# Mutating an antibody Fv against a DNA ligase BRCT domain

The target is the BRCT domain of DNA ligase from Coprothermobacter proteolyticus. The site spans helices, strands and loops, and mixes charged and hydrophobic side chains.

Target sequence: SIEGPLKGLTFVFTGTLTSMSRGDAAKLVQSLGGKVASSVSKNVDYVVVGEDPGSKLDKAQKLGLTIIDEEAFLKMVKREHNG

Starting antibody Fv: VH: EVQLVQSGAEVKKPGESLKISCKGSGYGDFLGNIGWVRQMPGKGLEWMGIIFSYNSDTRYSPSFQGQVTISADKSITTAYLQWSSLKASDTAMYYCARPGHGPTYAYWGQGTLVTVSS VL: DIVMTQTPLSSPVTLGQPASISCRSSQSLVYSDGYTFLSWLQQRPGQPPRLLIYDVSKRASGVPDRFSGSGAGTDFTLKISRVEAEDVGVYYCMQTLQFPYTFGGGTKVEIK

This is the structural model for those sequences.
Amino acid sequence: SIEGPLKGLTFVFTGTLTSMSRGDAAKLVQSLGGKVASSVSKNVDYVVVGEDPGSKLDKAQKLGLTIIDEEAFLKMVKREHNG
Amino acid sequence: EVQLVQSGAEVKKPGESLKISCKGSGYGDFLGNIGWVRQMPGKGLEWMGIIFSYNSDTRYSPSFQGQVTISADKSITTAYLQWSSLKASDTAMYYCARPGHGPTYAYWGQGTLVTVSS
Amino acid sequence: DIVMTQTPLSSPVTLGQPASISCRSSQSLVYSDGYTFLSWLQQRPGQPPRLLIYDVSKRASGVPDRFSGSGAGTDFTLKISRVEAEDVGVYYCMQTLQFPYTFGGGTKVEIK
């Protein structure tokens, strides 16, 4: 079972993060109970945008999905650790 | 859990300006996407537009383009709807909404009643 | 713009009996990768809208199973299998396939 402060939330990453690799970011989300998807779909809760994002950003915006930058993502995972 | 909290009811005269707010709370220090919906007295729902707080990009319904301004301040997780010059026909309930399950409006504010009369 | 047409405008029902609400879109709500962007909202008297159904048939959290959605393409139906007093209100279909997002005109469900 997947437990933790991000339980029930699905993330997609696009572009290059400055603080960590996308693989490490995925592991971090999963360690907090969240899920990581490789493609943008209606089931995605957060699209995290790094530098030089590809087609996933355009699709996310067209689908009206929630898009956050790396700073917002880091605050989210840090806040979950503190709480 | 409180999701979206809107500013209180407003009573205004034609020609006055107004800015109403929608503050997000819950997950993280971000606002996300916020849509605005008008409901005139006794009428249905009308989508006014949306802001993507990530880059402040906006999309307006053609009926509202040039009539209102949608904006956001990410630092205080707040979206705004504003008029430079109110008309009596702006009298309505205004809701903010935030998507979940893709673009579906899963979370709704309590509404802000705006009354414009001479 | 995608036009959403709801019928009936008003649906008086006896407590415990079913209600059925129809929504038709002026074009398919299926996106190119197969997802359907049709949802149903409930607005009880004096309250903000509340999400009931998304993706045609999926119930939102806390929505009782007497609410069901069905349909495909351009024709969609919301059913309440056994109407209860708290189900009184106005129901809206909404498309979020493309901007501008649009709603159906609403269907008032009332007890008679």

Nothing here is measured in a lab: the structures are predicted, and each outcome is a computed judgment of the modelled interface. Binder residues carry H: for the heavy chain or L: for the light chain, while target residues have no prefix. Numbering is sequential along each chain and follows no antibody scheme. Each mutant is made from the running best, initially the starting Fv.

## H:G32L and H:R98W

Problem: H:G32 in CDR-H1 grazes T66, and H:R98 in CDR-H3 hydrogen-bonds to Y46. What happens with leucine and tryptophan in their places?

Solution: The pair is predicted to be severely damaging and is dropped. The mutant cannot be placed reliably on the target. Added bulk may be the cause, but neither mutation can be blamed alone.

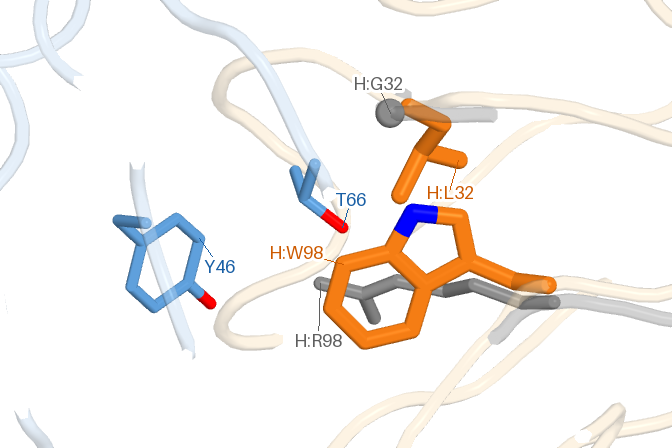
H:G32L and H:R98W near Y46 and T66, with old side chains gray, new ones orange and target residues blue. Here and below, any dashes link polar atoms that lie close in one sampled model; a bond that most other predictions lack is treated as absent in the text.

## H:H101R and L:F37T

Problem: H:H101 in CDR-H3 brushes K42, while L:F37 in CDR-L1 rests against K42 and L63. How do arginine and threonine compare?

Solution: The mutant ranks higher and becomes the running best. H:R101 forms a salt bridge with D45 and hydrogen-bonds to N43 and the G8 backbone, while L:T37 keeps only the K42 contact. Elsewhere, H:R98 loses its bond to Y46 and L:D33 its salt bridge with K59. Either mutation could account for the gain.

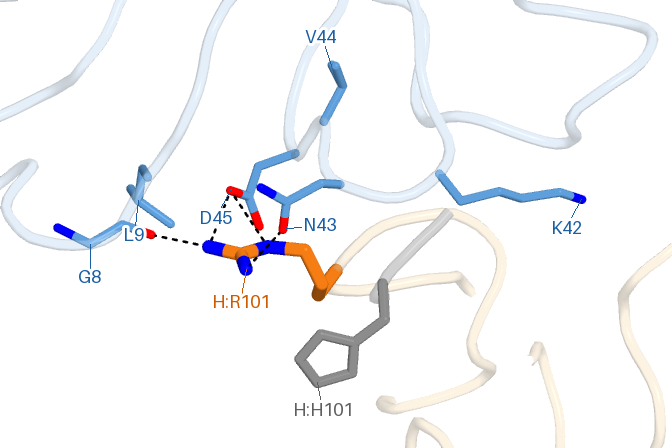
H:H101R with G8, K42, N43 and D45.

## H:Y54V

Problem: H:Y54 in CDR-H2 lies against hydrophobic V49, L57 and I67. What does a smaller valine do here?

Solution: The mutation is predicted to be tolerated, but is not kept. Valine touches I67, I68 and D69, so one set of packing contacts plausibly substitutes for another.

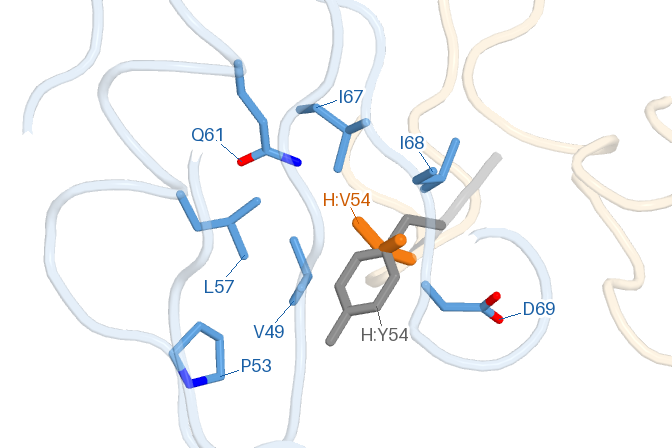
H:Y54V with V49, L57, I67, I68 and D69.

## H:F30E and H:N33Y

Problem: In CDR-H1, H:F30 nestles among Y46, T66, I68, A72 and M76, and H:N33 hydrogen-bonds to the L65 backbone. How do glutamate and tyrosine fare?

Solution: The calculation disfavors them, and the running best stands. H:E30 retains only A72, and H:Y33 skims G64, L65 and T66 without the bond. A charge in a largely hydrophobic patch and a lost backbone bond are both plausible costs.

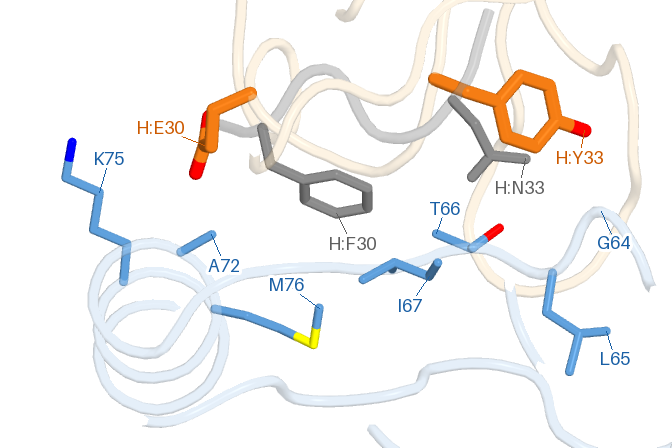
H:F30E and H:N33Y with L65, T66, A72 and M76.

## H:G100V and L:F99Q

Problem: H:G100 in CDR-H3 lightly touches D45 and T66, as L:F99 in CDR-L3 does Q61, K62 and G64. What follows from valine and glutamine?

Solution: This mutant ranks far lower and is discarded. H:V100 has no consistent contact, L:Q99 just reaches Q61, and H:Y27 leaves L6, M76 and E80. Valine may distort a loop that needs glycine, though its effect is not isolated.

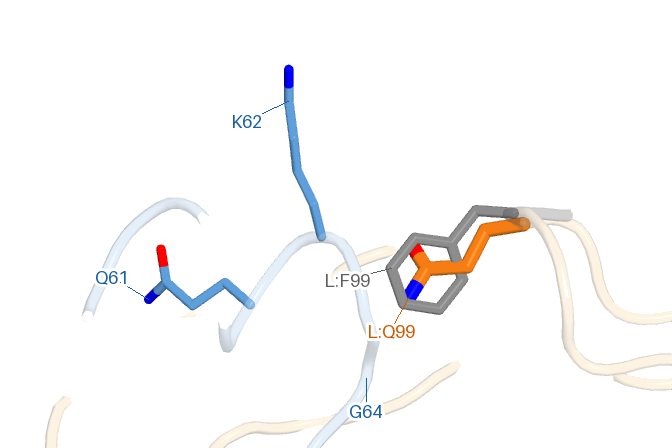
L:F99Q with Q61, K62 and G64.

## H:N55H and H:P99Y

Problem: H:N55 in CDR-H2 hydrogen-bonds to Q61, and H:P99 in CDR-H3 grazes G64 and T66. What if they become histidine and tyrosine?

Solution: The pair comes out far behind in the prediction and is set aside. No dependable bound arrangement emerges, so contacts cannot explain the result. Replacing proline might reshape CDR-H3, or the Q61 bond might be missed.

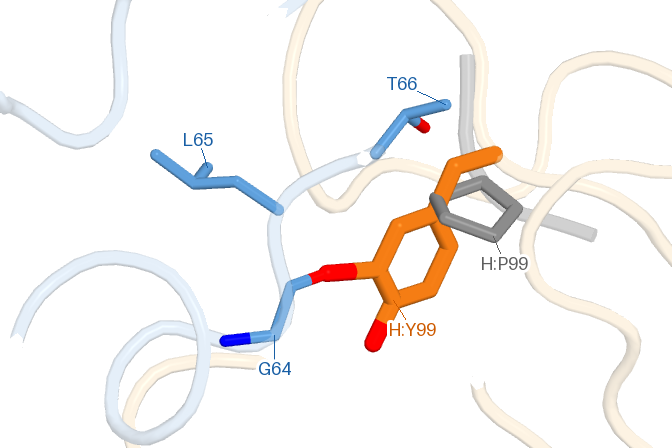
H:P99Y with G64, L65 and T66.

## H:R101G

Problem: H:R101 pairs with D45 and bonds to N43 and the G8 backbone. What does removing its side chain do?

Solution: The ranking hardly moves, and arginine stays. Glycine only brushes V44 and D45, so arginine's polar contacts seem to add little net benefit. The earlier gain may instead reflect L:F37T or the removal of histidine.

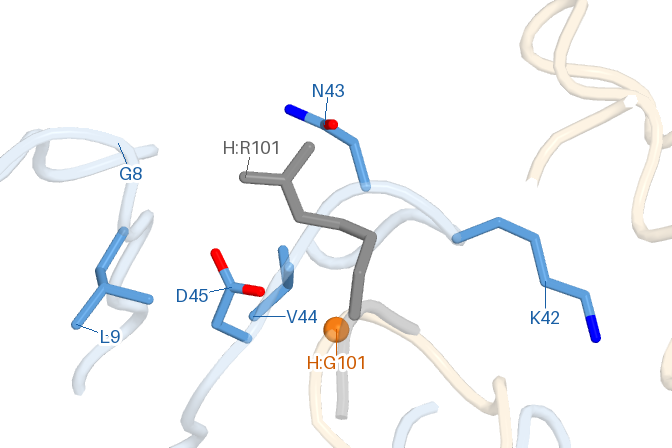
H:R101G with G8, N43, V44 and D45.

## H:D29Y and L:F99S

Problem: H:D29 in CDR-H1 forms a salt bridge with R79, while L:F99 skims Q61, K62 and G64. How do tyrosine and serine perform?

Solution: The calculation strongly disfavors this mutant, so neither is kept. H:Y29 merely grazes R79, L:S99 has no lasting contact, and H:N33 loses its L65 bond. The missing salt bridge may matter, but both mutants that replace L:F99 fall far behind, so that ring may matter too.

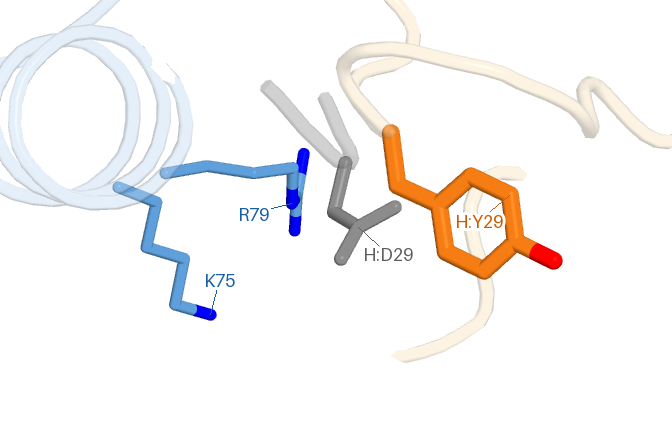
H:D29Y with K75 and R79.

## H:P103Y

Problem: H:P103 in CDR-H3 sits against K42 and G64. What is the effect of tyrosine?

Solution: It ranks far worse, and proline remains. Tyrosine touches S41, K42, L63 and L65 and bonds to the K42 backbone, but H:Y27 loses L6 and M76, and H:D57 its bond to Q61. Accommodating the ring probably shifts the Fv at the expense of distant contacts.

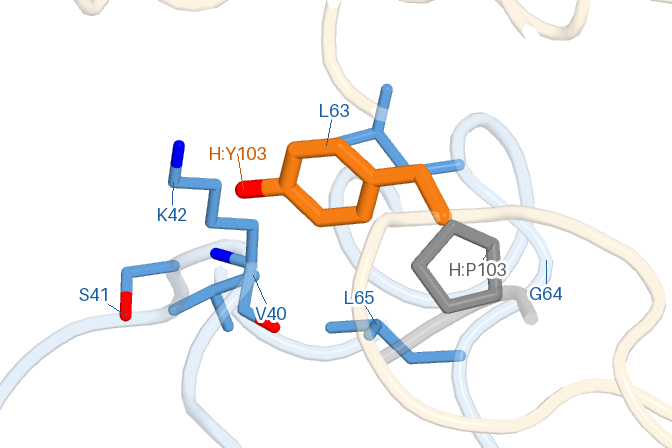
H:P103Y with S41, K42, L63, G64 and L65.

## H:G26T

Problem: H:G26 in CDR-H1 just reaches R79. Does threonine change anything?

Solution: The prediction puts the mutant about level, and glycine is retained. Threonine finds no stable partner, suggesting a peripheral position.

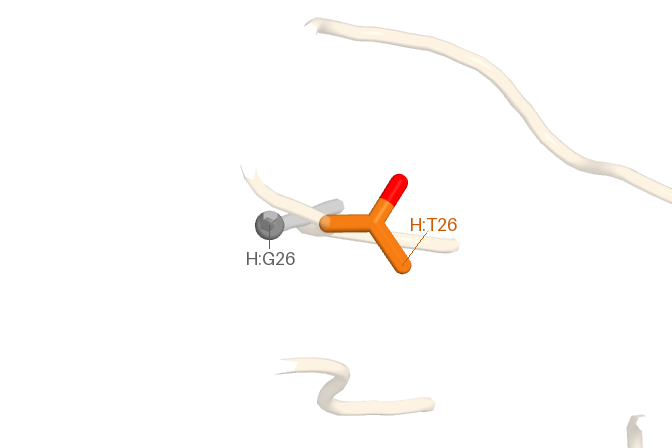
H:G26T, with no target residue close enough to be drawn.

## L:Y31D

Problem: L:Y31 in CDR-L1 leans on K42 and L63. What comes of exchanging its ring for aspartate?

Solution: The mutation is predicted to be advantageous and joins the running best. L:D31 forms a salt bridge with K42, L:T37 gains a hydrogen bond to the same lysine, and L:D33 regains K59, although H:R101 lets go of N43. A negative charge likely suits this lysine-rich edge better than an aromatic ring.

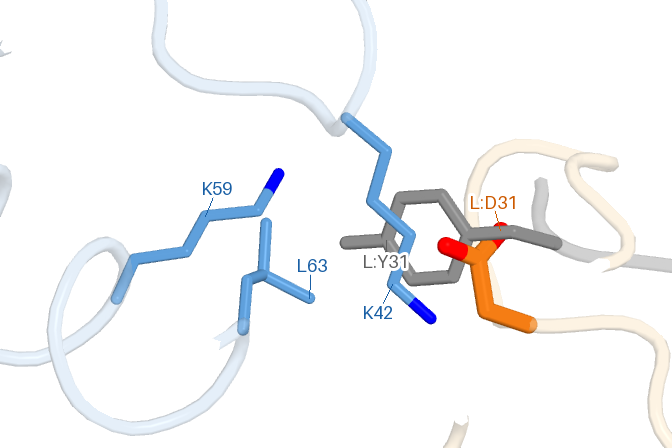
L:Y31D with K42, K59 and L63.

## H:Y27E

Problem: H:Y27 in CDR-H1 now rests on M76 and H81. How does glutamate compare?

Solution: It is tolerated in the calculation, though not adopted. H:E27 makes no persistent contact, which suggests that the tyrosine's packing is dispensable.

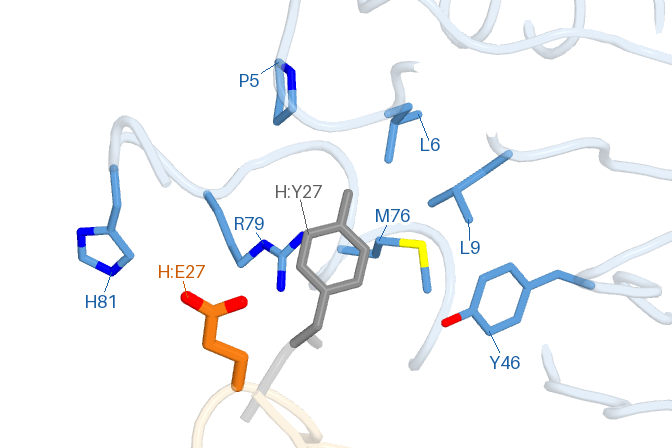
H:Y27E with L6, M76, R79 and H81.

## L:Y35R

Problem: L:Y35 in CDR-L1 covers S41, K42 and N43. What does arginine do there?

Solution: The mutant ranks lower, so tyrosine stays. Arginine still touches K42 and hydrogen-bonds to N43, but the salt bridge from L:D33 to K59 disappears. Positive charge near the target's lysines may cost more than the new bond returns.

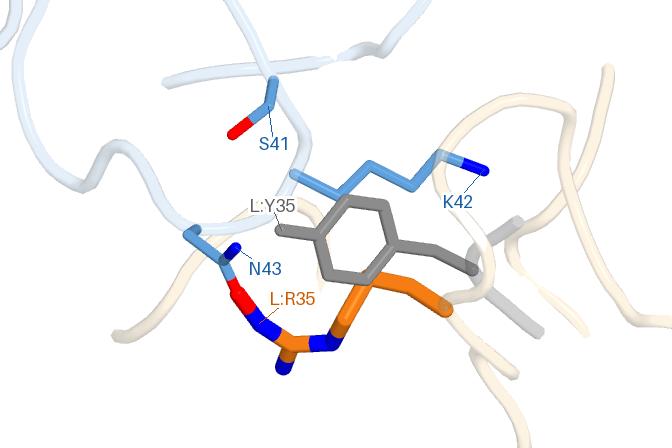
L:Y35R with S41, K42 and N43.

## H:N33T

Problem: H:N33 now hydrogen-bonds to the backbone of G64 and L65. How does threonine fare?

Solution: Threonine comes out ahead in the prediction and is carried forward. It bonds to the backbone of L65 and I67. H:R98 also recovers its bond to Y46 and the H:P99 backbone bonds to T66, while H:P103 leaves G64. The shorter polar side chain may let neighboring CDR-H3 seat better.

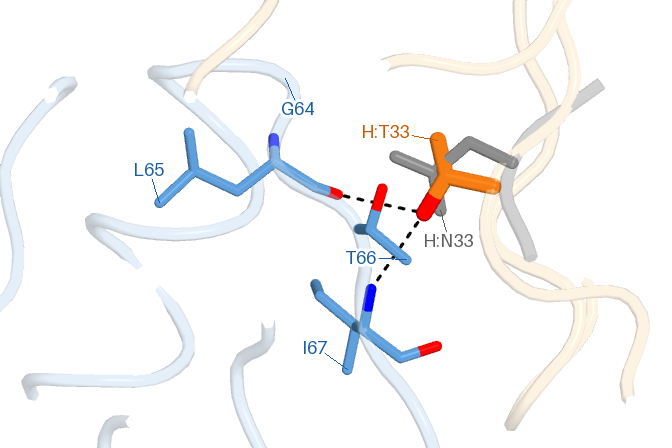
H:N33T with G64, L65, T66 and I67.

## H:G28W

Problem: H:G28 in CDR-H1 makes glancing contact with K75, M76 and R79. What happens when it becomes tryptophan?

Solution: The mutant ranks about the same, leaving the running best unchanged. Tryptophan spreads over L6, L9, M76 and E80 and hydrogen-bonds to E80. The loss of H:R98's packing against Y46 and of H:G102's backbone bond with K42 may offset those additions.

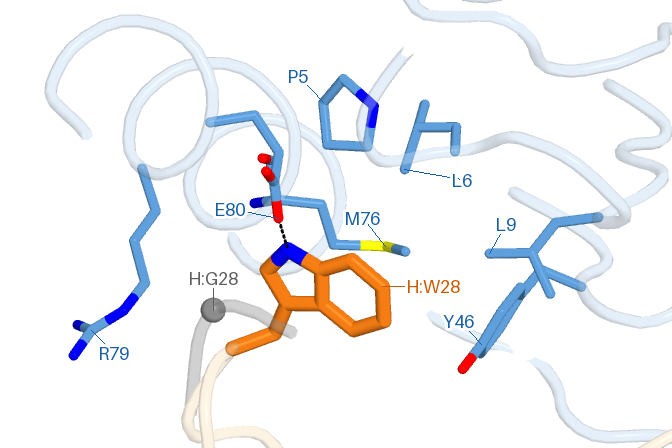
H:G28W with L6, L9, M76 and E80.

## H:T33I

Problem: H:T33 bonds to the backbone of L65 and I67. How does isoleucine, also beta-branched, compare?

Solution: It is predicted to be damaging, and threonine stays. Isoleucine lies against G64 and T66 without those bonds, and the bonds from H:R98 to Y46 and H:P99 to T66 vanish. The position appears to need a small hydrogen-bonding group more than a branched shape.

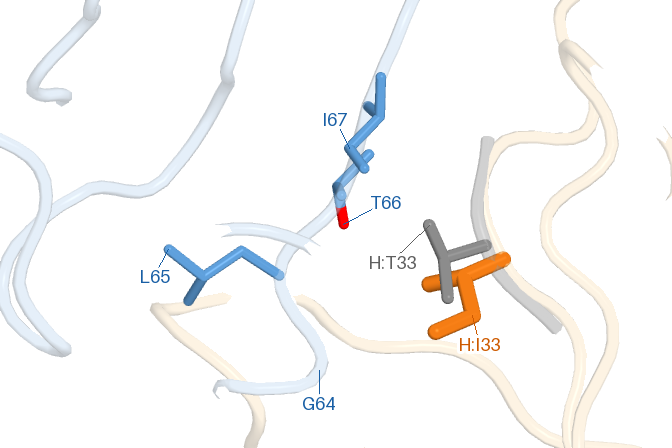
H:T33I with G64, L65, T66 and I67.

## H:G100A and H:G102S

Problem: In CDR-H3, H:G100 brushes V44, D45 and T66, and H:G102 bonds backbone to backbone with K42 and V44. What do alanine and serine bring?

Solution: The pair ranks worse and is not kept. H:A100 has no regular contact, and H:S102 keeps the K42 bond but loses V44. Glycine may permit a close backbone fit, though the two mutations are not separated.

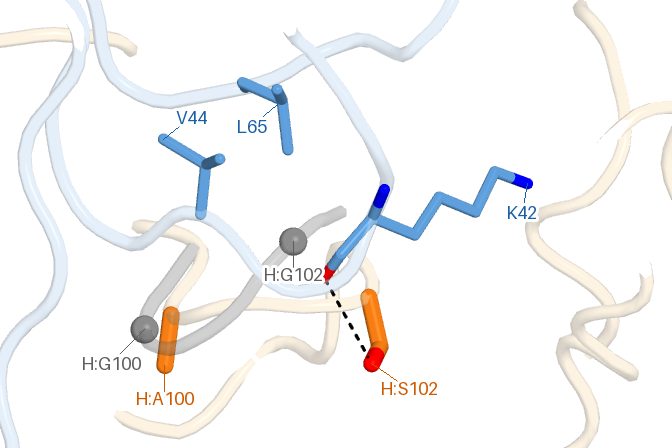
H:G100A and H:G102S with K42, V44 and L65.

## The resulting Fv

The best design overall carries H:N33T, H:H101R, L:Y31D and L:F37T. It ranks far higher than the starting Fv, and its interface is predicted with confidence.

Final sequence: VH: EVQLVQSGAEVKKPGESLKISCKGSGYGDFLGTIGWVRQMPGKGLEWMGIIFSYNSDTRYSPSFQGQVTISADKSITTAYLQWSSLKASDTAMYYCARPGRGPTYAYWGQGTLVTVSS VL: DIVMTQTPLSSPVTLGQPASISCRSSQSLVDSDGYTTLSWLQQRPGQPPRLLIYDVSKRASGVPDRFSGSGAGTDFTLKISRVEAEDVGVYYCMQTLQFPYTFGGGTKVEIK

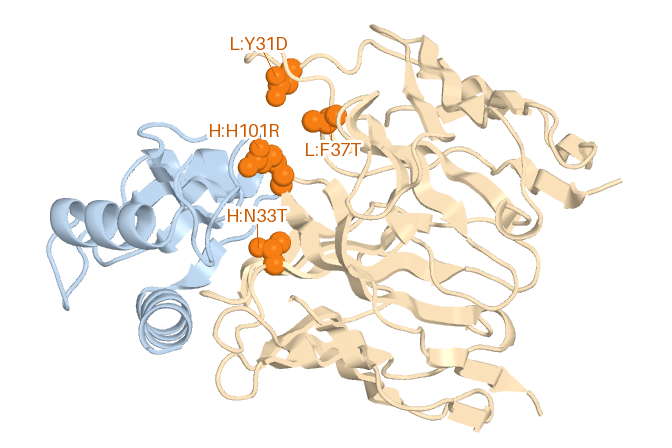
The whole final complex, with the target pale blue, the binder pale orange and side chains that differ from the start as orange spheres.

## What this target wants from a binder

Around K42 and K59, the predictions favor acidic and small polar residues in CDR-L1. L:D31 and L:D33 supply salt bridges and L:T37 a hydrogen bond, with the clearest evidence for L:D31. Nearby, L:Y35 is preferred to a positively charged arginine.

Along the backbone of L65 and I67, they favor a compact hydrogen-bonding side chain. H:T33 ranks above both asparagine and isoleucine.

The modelled interface also rests on aromatic H:F30 against Y46, I68, A72 and M76, acidic H:D29 at R79, and H:R98 at Y46. CDR-H3 fits closely with H:P99, H:G100, H:G102 and H:P103. Of all these, only H:P103 is tested alone, so the other preferences are less certain.

The calculation tolerates the substitutions tried at H:G26, H:Y27, H:G28, H:Y54 and H:R101. It favors avoiding bulk at the glycines and prolines of CDR-H3, positive charge beside K42, and new local contacts that come at the cost of the fit elsewhere.